A protein surface crowded with arginine and lysine, yet interrupted by exposed aromatic and aliphatic side chains, asks a binder to accommodate charge and cover nonpolar groups within the same small area. The bacterial very short patch repair endonuclease, which nicks DNA at T:G mismatches, presented such a surface to an 88-residue helical minibinder. All structures and outcomes described here were computed, and none was tested by experiment.

Target sequence: MADFLTPAQRSERMSRIKSRDTKPELVLRSAMHRKGFRFRVNDTRLPGKPDIVFPKYRAAVFVHGCFWHRHPGCSIATTPKSNTAFWMEKFDRNVARDARSREALEASGWRVFTVWECDLKSSAKIAEAAARLAEQLLASRPTGHAEV

Starting binder sequence: SIIEEAKELVKEYIEFAKEEFSKEDLLDAIYEVDDLAMDLFFHGGLSEKELMAIDEVANKVDEDMSEEDLAAALKKLADKIQKILDEQ

Here is the predicted structure of the unmutated complex.
């Protein structure tokens, strides 16, 4: 297979690039698996290549690094002091690309969730993030006044 | 090492660029290579100056480009990263 990749093989190769030393994604997936959730990685051609896909719940999950994806209000989402114009443009392109992926997924009927890496830095935070995601998945939509 | 893993992945993107893929697949690959460059910078595998040089290639990519031009951009981007990493 030196010069040809199937969509599945390409997706697997791209996942290796994204998940090189990407511990937060792996620990979140493990936590969700232990809660009995089945998911796919690298099996779909969804916009933005979500890190975790739950087909049963029609849900796509992105695990975002706070620096690159500009987590609002997060101390990790700093701006380098040199070459500020370059960094602002680079960050704006990343944020715009994230927004387009979410919009495309939602237009296709997918529910889109973001889990920030700062919420995955300890065992306690991982458990909390997994519990919140599980609640959101099981609550397929608000009923009556569930929007509170 | 992160640098050796990146060198291997860049070689695969160069091979990817030689094949006939859709514009969407080529754009996705370009974005993933651009993300690789940012990841290398974050982990100290690239200097800020090196990242800016790579971005000169990446920031000219437009979704309205032909498949041929997108494939050439992907290869140019991957070749640029490969050259920088090989010189370390």
């Amino acid at each position: 297979m030196a010069d040809f990749l199937t969509p599945a093989q390409r997706s697997e190769r791209m996942s290796r690039i994204k998940s090189r030393d990407t511990k937060p994604e792996l620990v979140l997936r493990s936590a969700m698996h232990r809660k009995g959730f089945r998911f796919r990685v690298n099996d779909t051609r969804l916009p933005g290549k979500p890190d975790i896909v739950f087909p049963k719940y029609r849900a796509a999950v992105f695990v975002h690094g706070c620096f690159w994806h500009r987590h609002p209000g997060c101390s990790i989402a700093t701006t380098p002091k040199s070459n500020t114009a370059f960094w602002m443009e680079k960050f704006d392109r990343n944020v715009a690309r994230d927004a387009r992926s979410r919009e495309a997924l939602e237009a296709s009927g997918w529910r889109v969730f973001t889990v920030w890496e700062c919420d995955l830095k300890s065992s306690a935070k991982i458990a909390e993030a997994a519990a919140r995601l599980a609640e959101q998945l099981l609550a397929s939509r608000p009923t009556g006044h569930a929007e509170v | 090492s992160i640098i050796e893993e990146a060198k291997e992945l860049v070689k695969e993107y160069i091979e990817f660029a030689k094949e006939e893929f859709s514009k969407e697949d080529l754009l996705d690959a370009i974005y993933e290579v651009d993300d690789l460059a940012m990841d290398l910078f974050f982990h100290g595998g690239l200097s800020e100056k090196e990242l800016m040089a790579i971005d000169e290639v990446a920031n000219k990519v437009d979704e309205d480009m032909s498949e041929e031009d997108l494939a050439a951009a992907l290869k140019k981007l991957a070749d640029k990263i490969q050259k920088i990493l090989d010189e370390q």

In the starting model, binder helix 1 lay along the target's R10, R13, M14, I17 and R20. Helix 2 reached the target's K49, W68, K90 and R97, and helix 3 covered its N83, F86 and W87. Each round mutated the binder and was compared with the reference, the best design up to that point.

Round 1 tested E19D in the loop after helix 1, where the glutamate had only grazed the target's F4. Predicted affinity was essentially unchanged, and the starting design remained the reference. The aspartate lay against the target's L5 and formed a salt bridge with R13, but the pose shifted and binder E12 traded its own bridge to R13 for one to R16. The gains and losses probably cancelled.

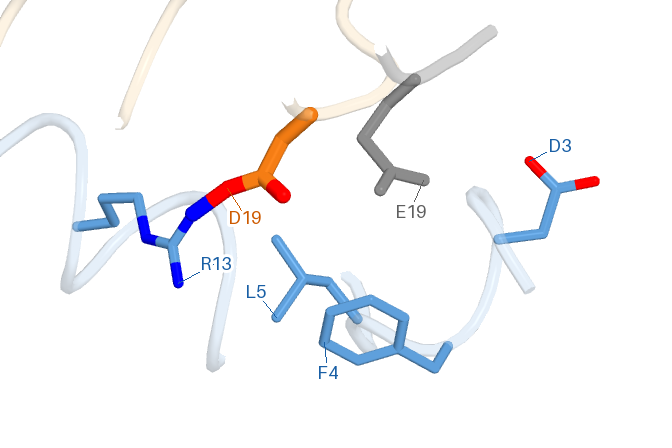
E19D near target D3, F4, L5 and R13, with the old side chain gray, the new one orange and target residues blue. Only one of the repeated predictions is pictured each time, with dashes for its possible hydrogen bonds; some don't hold up in repeat predictions, and the text doesn't count them.

In round 2, D34M replaced a helix 2 aspartate that had formed a salt bridge with the target's K90. Predicted affinity fell sharply, and the mutation was discarded. The variant could not be placed reliably on the target. Methionine cannot balance a lysine's charge, so the result suggested that a carboxylate mattered here.

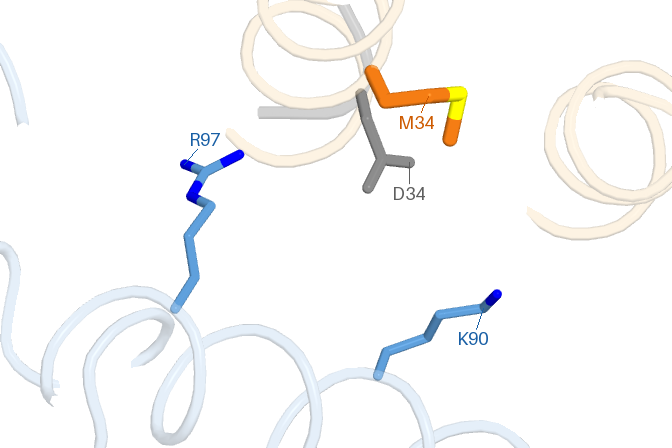
D34M with target K90 and R97.

Round 3 reversed a charge in helix 2 with E24K, at a glutamate with no persistent target contact. This was expected to enhance affinity, and the variant became the reference. The lysine donated a hydrogen bond to the backbone of the target's T44. Its long, flexible side chain may have helped by reaching a backbone carbonyl, which a carboxylate cannot satisfy.

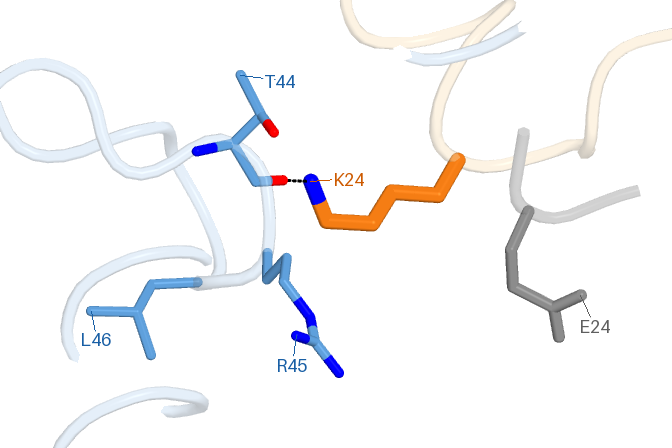
E24K beside target T44, R45 and L46.

Round 4 introduced E20P in the loop after helix 1, where the glutamate had no regular partner on the target. Predicted affinity held level, and the reference was kept. Proline made no lasting contact either, and the loop apparently tolerated its more restricted backbone.

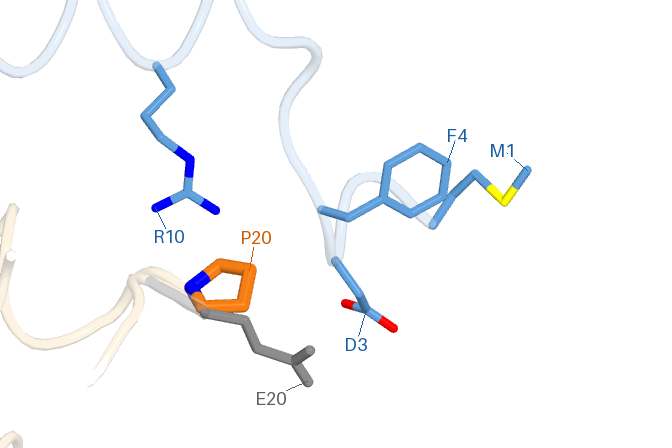
E20P with target M1, D3, F4 and R10.

Round 5 combined F21Y in the same loop, D25E in helix 2 and E48L in helix 3. Neither F21 nor D25 had engaged the target consistently, whereas E48 had hydrogen-bonded to its S82, N83 and W87. The set was expected to reduce affinity and was dropped. Y21 brushed the target's F4, E25 remained free, and L48 rested on the target's N83, F86 and W87. Leucine's inability to hydrogen-bond was the likeliest cost, although the mutations were not separated.

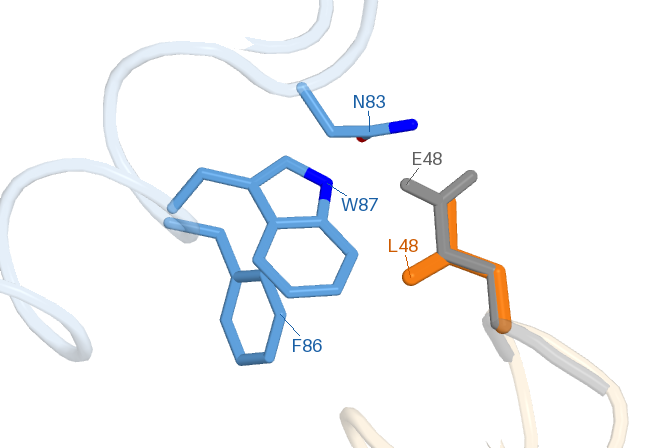
E48L with target N83, F86 and W87, the earlier binder superposed on the new pose.

Round 6 brought together E20N, K24A and E48Y. Loop residue E20 had been unengaged, K24 had bonded to the backbone of the target's T44, and E48 had bonded to its S82, N83 and W87. Predicted affinity fell steeply, leaving the reference in place. No dependable complex emerged. The loss of either polar anchor, or the bulk of tyrosine, could have been responsible.

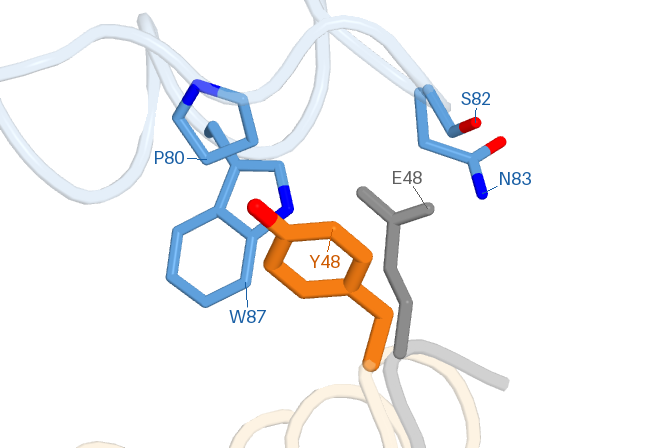
E48Y with target P80, S82, N83 and W87.

In round 7, M38E altered the middle of helix 2, where methionine had lain against the target's W68, W87 and K90. Predicted affinity rose, and the mutation was carried forward. Glutamate still packed against W68 and K90, while adding a salt bridge to K90 and a hydrogen bond to the target's N94. It seemed to suit this mixed pocket because its methylene groups preserved much of the packing and its tip satisfied the polar neighbors.

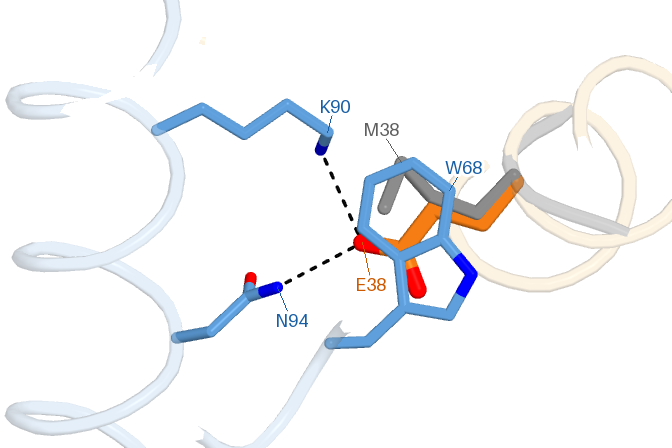
M38E with target W68, K90 and N94, the earlier binder superposed on the new pose.

Round 8 placed a tryptophan in each helix through E5W, E38W and M52W. E5 had paired with the target's R16 and touched I17, E38 had engaged its W68, K90 and N94, and M52 had covered its N83 and F86. The combination was expected to hurt badly and was rejected. The modelling yielded no trustworthy pose. Lost charge pairs and crowding by the large rings were both plausible causes.

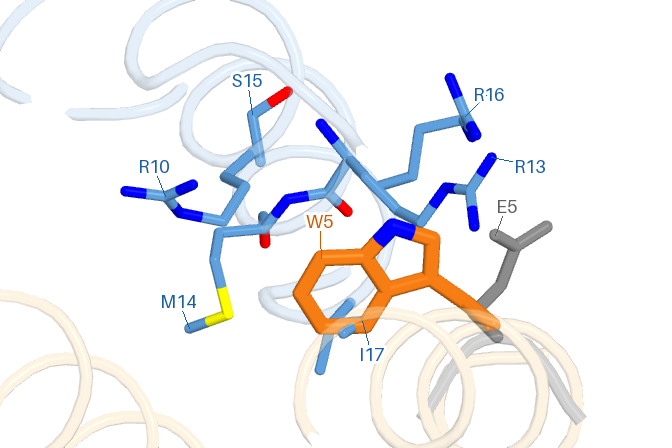
E5W with target R10, R13, M14, R16 and I17, the variant superposed on the earlier pose.

Round 9 tested E38A alone, shortening the helix 2 residue that had contacted the target's W68, K90 and N94. Predicted affinity fell by a wide margin, so E38 was retained. Alanine touched only W68, and elsewhere binder E5 lost its salt bridge to the target's R16. Taken with round 7, this suggested that position 38 needed length to fill the pocket and gained further from a negative charge.

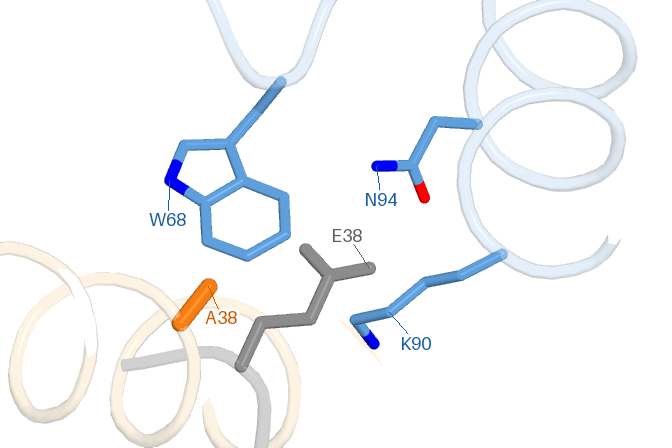
E38A with target W68, K90 and N94.

Round 10 revisited E20P, now alongside E38, with the loop glutamate still lacking a stable target contact. The mutation was expected neither to help nor to hurt, and was not adopted. Proline again stayed clear of the target, probably explaining the indifference, although binder L40 gained a contact with the target's I17.

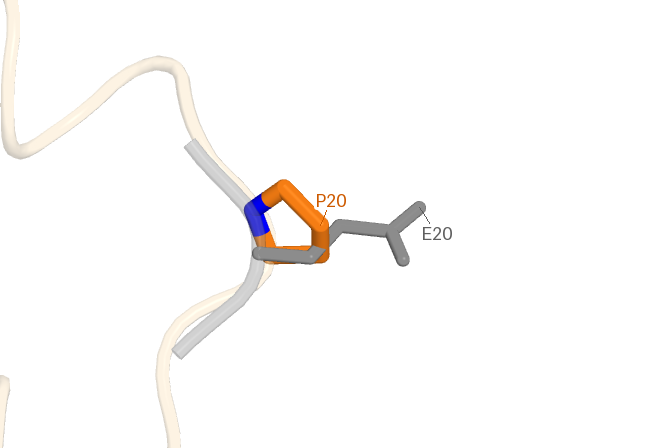
E20P, with no target residue close enough to be drawn.

In round 11, D25E lengthened a helix 2 side chain that had made no sustained contact. Predicted affinity stayed about the same, as did the reference. The glutamate found no partner either, so the extra methylene apparently mattered little.

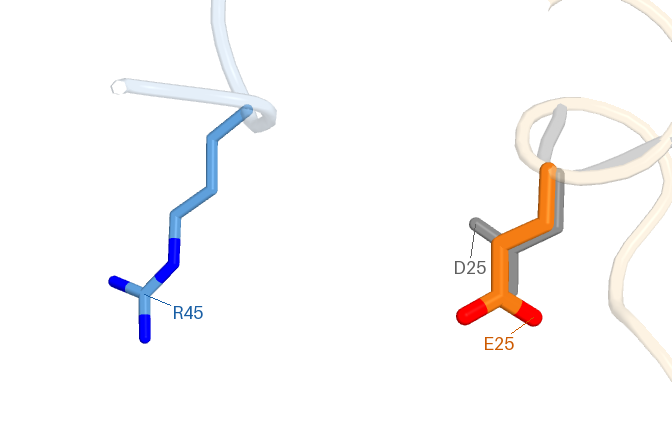
D25E near target R45.

Round 12 comprised Y13Q in helix 1, F21I in the loop and Y31E in helix 2. Y13 had packed against and hydrogen-bonded to the target's R10, F21 had met its F4, and Y31 had lain on its R97. Together these mutations were expected to reduce affinity, and none was kept. Q13 and I21 disengaged, E31 formed a salt bridge with R97, and the pose moved, breaking the bridge from binder E63 to the target's R100. The new charge pair apparently could not replace the surface covered by the aromatic rings.

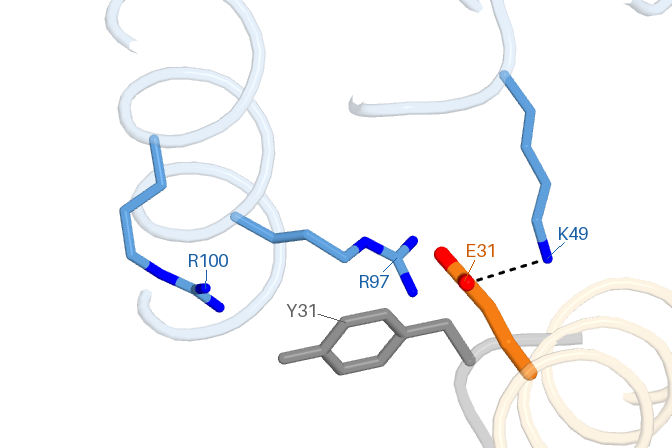
Y31E with target K49, R97 and R100.

Round 13 examined D39E in helix 2, where aspartate had touched the target's M14 and formed a salt bridge with K18. Predicted affinity barely moved, and the reference stood. Glutamate kept only packing against K18, while binder E32 gained contact with the target's K49. The bridge to K18 therefore seemed dispensable.

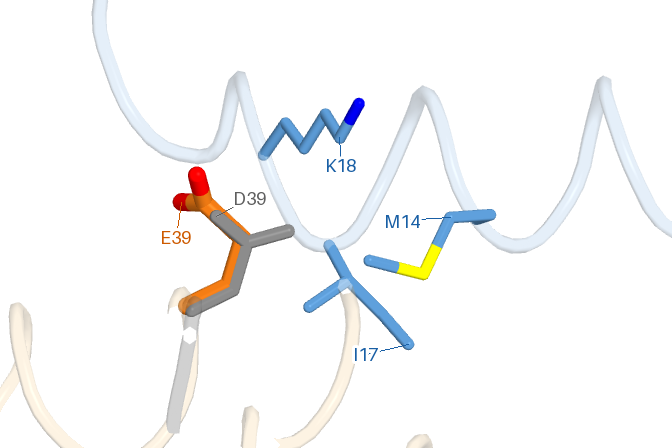
D39E with target M14, I17 and K18.

Round 14 made one mutation per helix: E5A, D39Y and E50Y. E5 had engaged the target's R16 and I17, D39 its M14 and K18, and E50 nothing consistently. A large fall in predicted affinity followed, and the set was abandoned. A5 retained only I17, and Y50 stayed unengaged. Y39 packed on the target's I17 and K18 and hydrogen-bonded to D21 and the K18 backbone. These gains may have been outweighed by the loss of the bridges from binder E5 to R16 and from binder D35 to the target's R97.

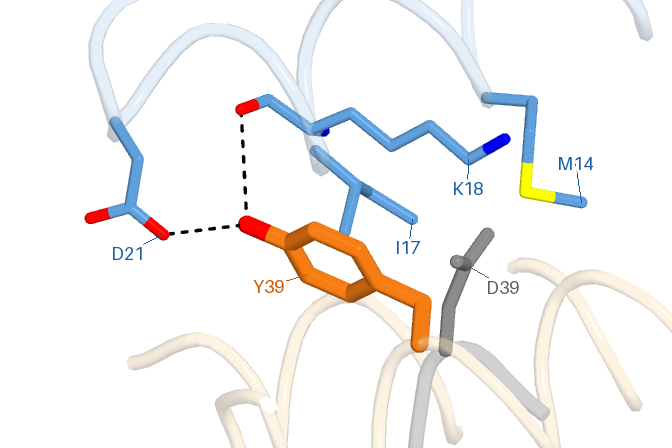
D39Y with target M14, I17, K18 and D21.

In round 15, L9R replaced a helix 1 leucine that had rested on the target's R13 and M14. No appreciable change in affinity was predicted, and leucine was kept. The pose shifted, and the arginine lay against the target's R20 despite their like charges. New packing of binder E12 on the target's I17 and binder F16 on its M14 may have compensated.

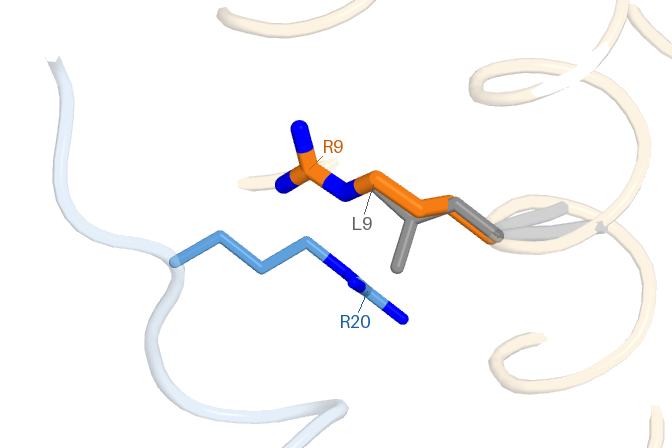
L9R with target R20, the earlier binder superposed on the new pose.

Round 16 joined Y13R, D35K and L51E, in helices 1, 2 and 3 respectively. Y13 had contacted the target's R10, D35 had paired with its R97, and L51 had covered its F86 and W87. The mutations were expected to hurt and went no further. In a shifted pose, neither new basic residue held a contact, while E51 packed on the target's W68 and W87 and bridged to K90. Placing positive charges opposite arginines was a likely liability, though the individual effects were unresolved.

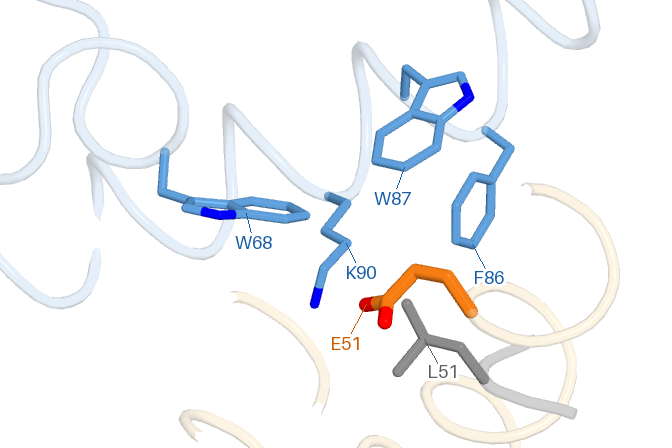
L51E with target W68, F86, W87 and K90.

Round 17 combined E20P in the loop with D25E and F42T in helix 2. E20 and D25 had lacked steady partners, and F42 had only skimmed the target's F67 and W68. Predicted affinity rose, and all three mutations entered the reference. T42 hydrogen-bonded to W68, P20 lightly touched the target's M1, and E25 remained free. Because E20P and D25E had each been neutral alone, the threonine hydroxyl was a plausible source of the gain, but F42T was never tested by itself.

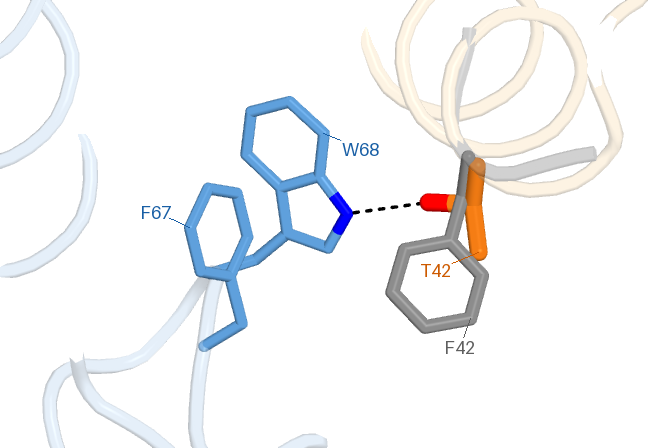
F42T with target F67 and W68.

Round 18 tested L9Q in helix 1 with L36M and F41I in helix 2. L9 had packed on the target's R13 and M14, L36 on its M14 and I17, and F41 on its W68 and W87. This was expected to reduce affinity greatly, and the reference was unchanged. The pose moved, leaving Q9 on the target's R20, M36 barely reaching that arginine, and I41 on W68 alone. Since position 9 had tolerated arginine, the poorer nonpolar coverage at 36 and 41 was the more likely cause.

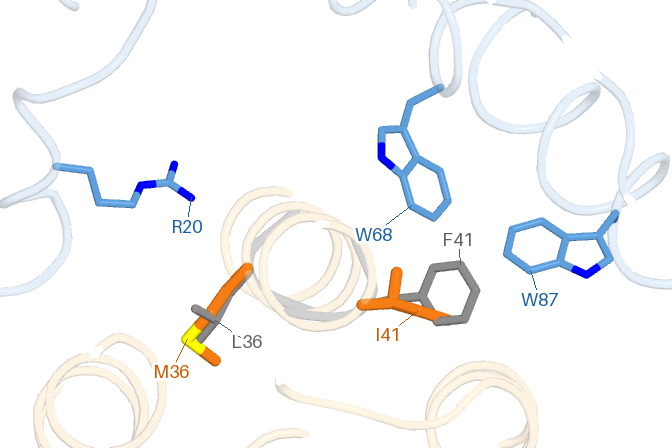
F41I and L36M with target R20, W68 and W87, the earlier binder superposed on the new pose.

Round 19 introduced K24G in helix 2 with E48K and L51F in helix 3. By then K24 only brushed the target's R45 and L46, while E48 bonded to its S82, N83 and W87 and L51 covered its F86 and W87. Predicted affinity fell markedly, and the variant was set aside. In a shifted pose, G24 made no contact, K48 hydrogen-bonded only to S82, and F51 extended its packing to the target's W68. The depleted hydrogen bonding at 48 again drew suspicion, although glycine could also have weakened the helix.

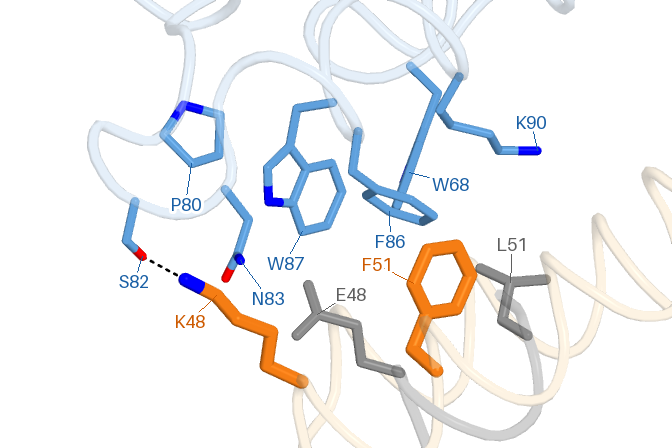
E48K and L51F with target W68, S82, N83, F86, W87 and K90.

The best design was that of round 17, carrying E20P, E24K, D25E, M38E and F42T. Its interface was modelled with confidence, and its predicted affinity was far above that of the starting binder.

Final binder sequence: SIIEEAKELVKEYIEFAKEPFSKKELLDAIYEVDDLAEDLFTHGGLSEKELMAIDEVANKVDEDMSEEDLAAALKKLADKIQKILDEQ

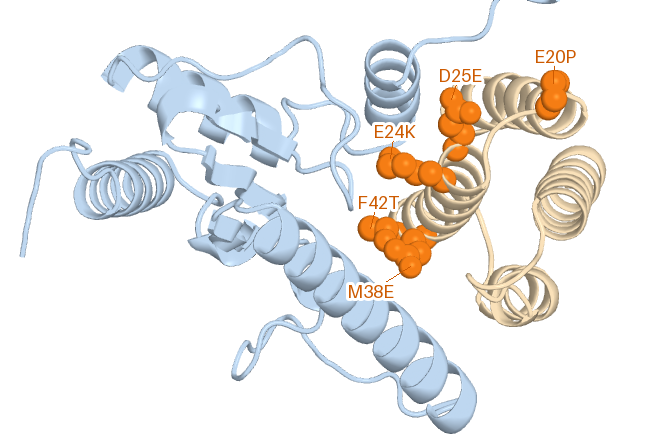
The final complex, with the target pale blue, the binder pale orange and side chains that differ from the start shown as orange spheres.

Overall, the predictions favored carboxylates facing the target's basic residues. The clearest evidence lay around the target's K90, where binder position 34 preferred aspartate to methionine and position 38 preferred a glutamate that also reached W68 and N94. Binder E5, E32, D35, D55 and E63 extended this pairing to the target's R13 and R16, R10 and K49, R97, R93 and R100, respectively. Lysine was favored over glutamate at position 24, although its hydrogen bond did not persist.

Support for the other preferences came from combined mutations and was less certain. The predictions favored glutamate at binder position 48 for the target's S82, N83 and W87, and a small hydroxyl side chain at 42 for its W68. They also favored keeping binder F41, L51 and M52 over the target's aromatic cluster, L36 on its M14 and I17, and Y13 and Y31 against its arginines. Binder positions 9, 19, 20, 25 and 39 tolerated the single substitutions tried. The changes to avoid, as modelled, were removing the acids near the target's K90, replacing binder E48, adding several bulky rings at once, and giving up established packing or salt bridges for new contacts that came with a displaced pose.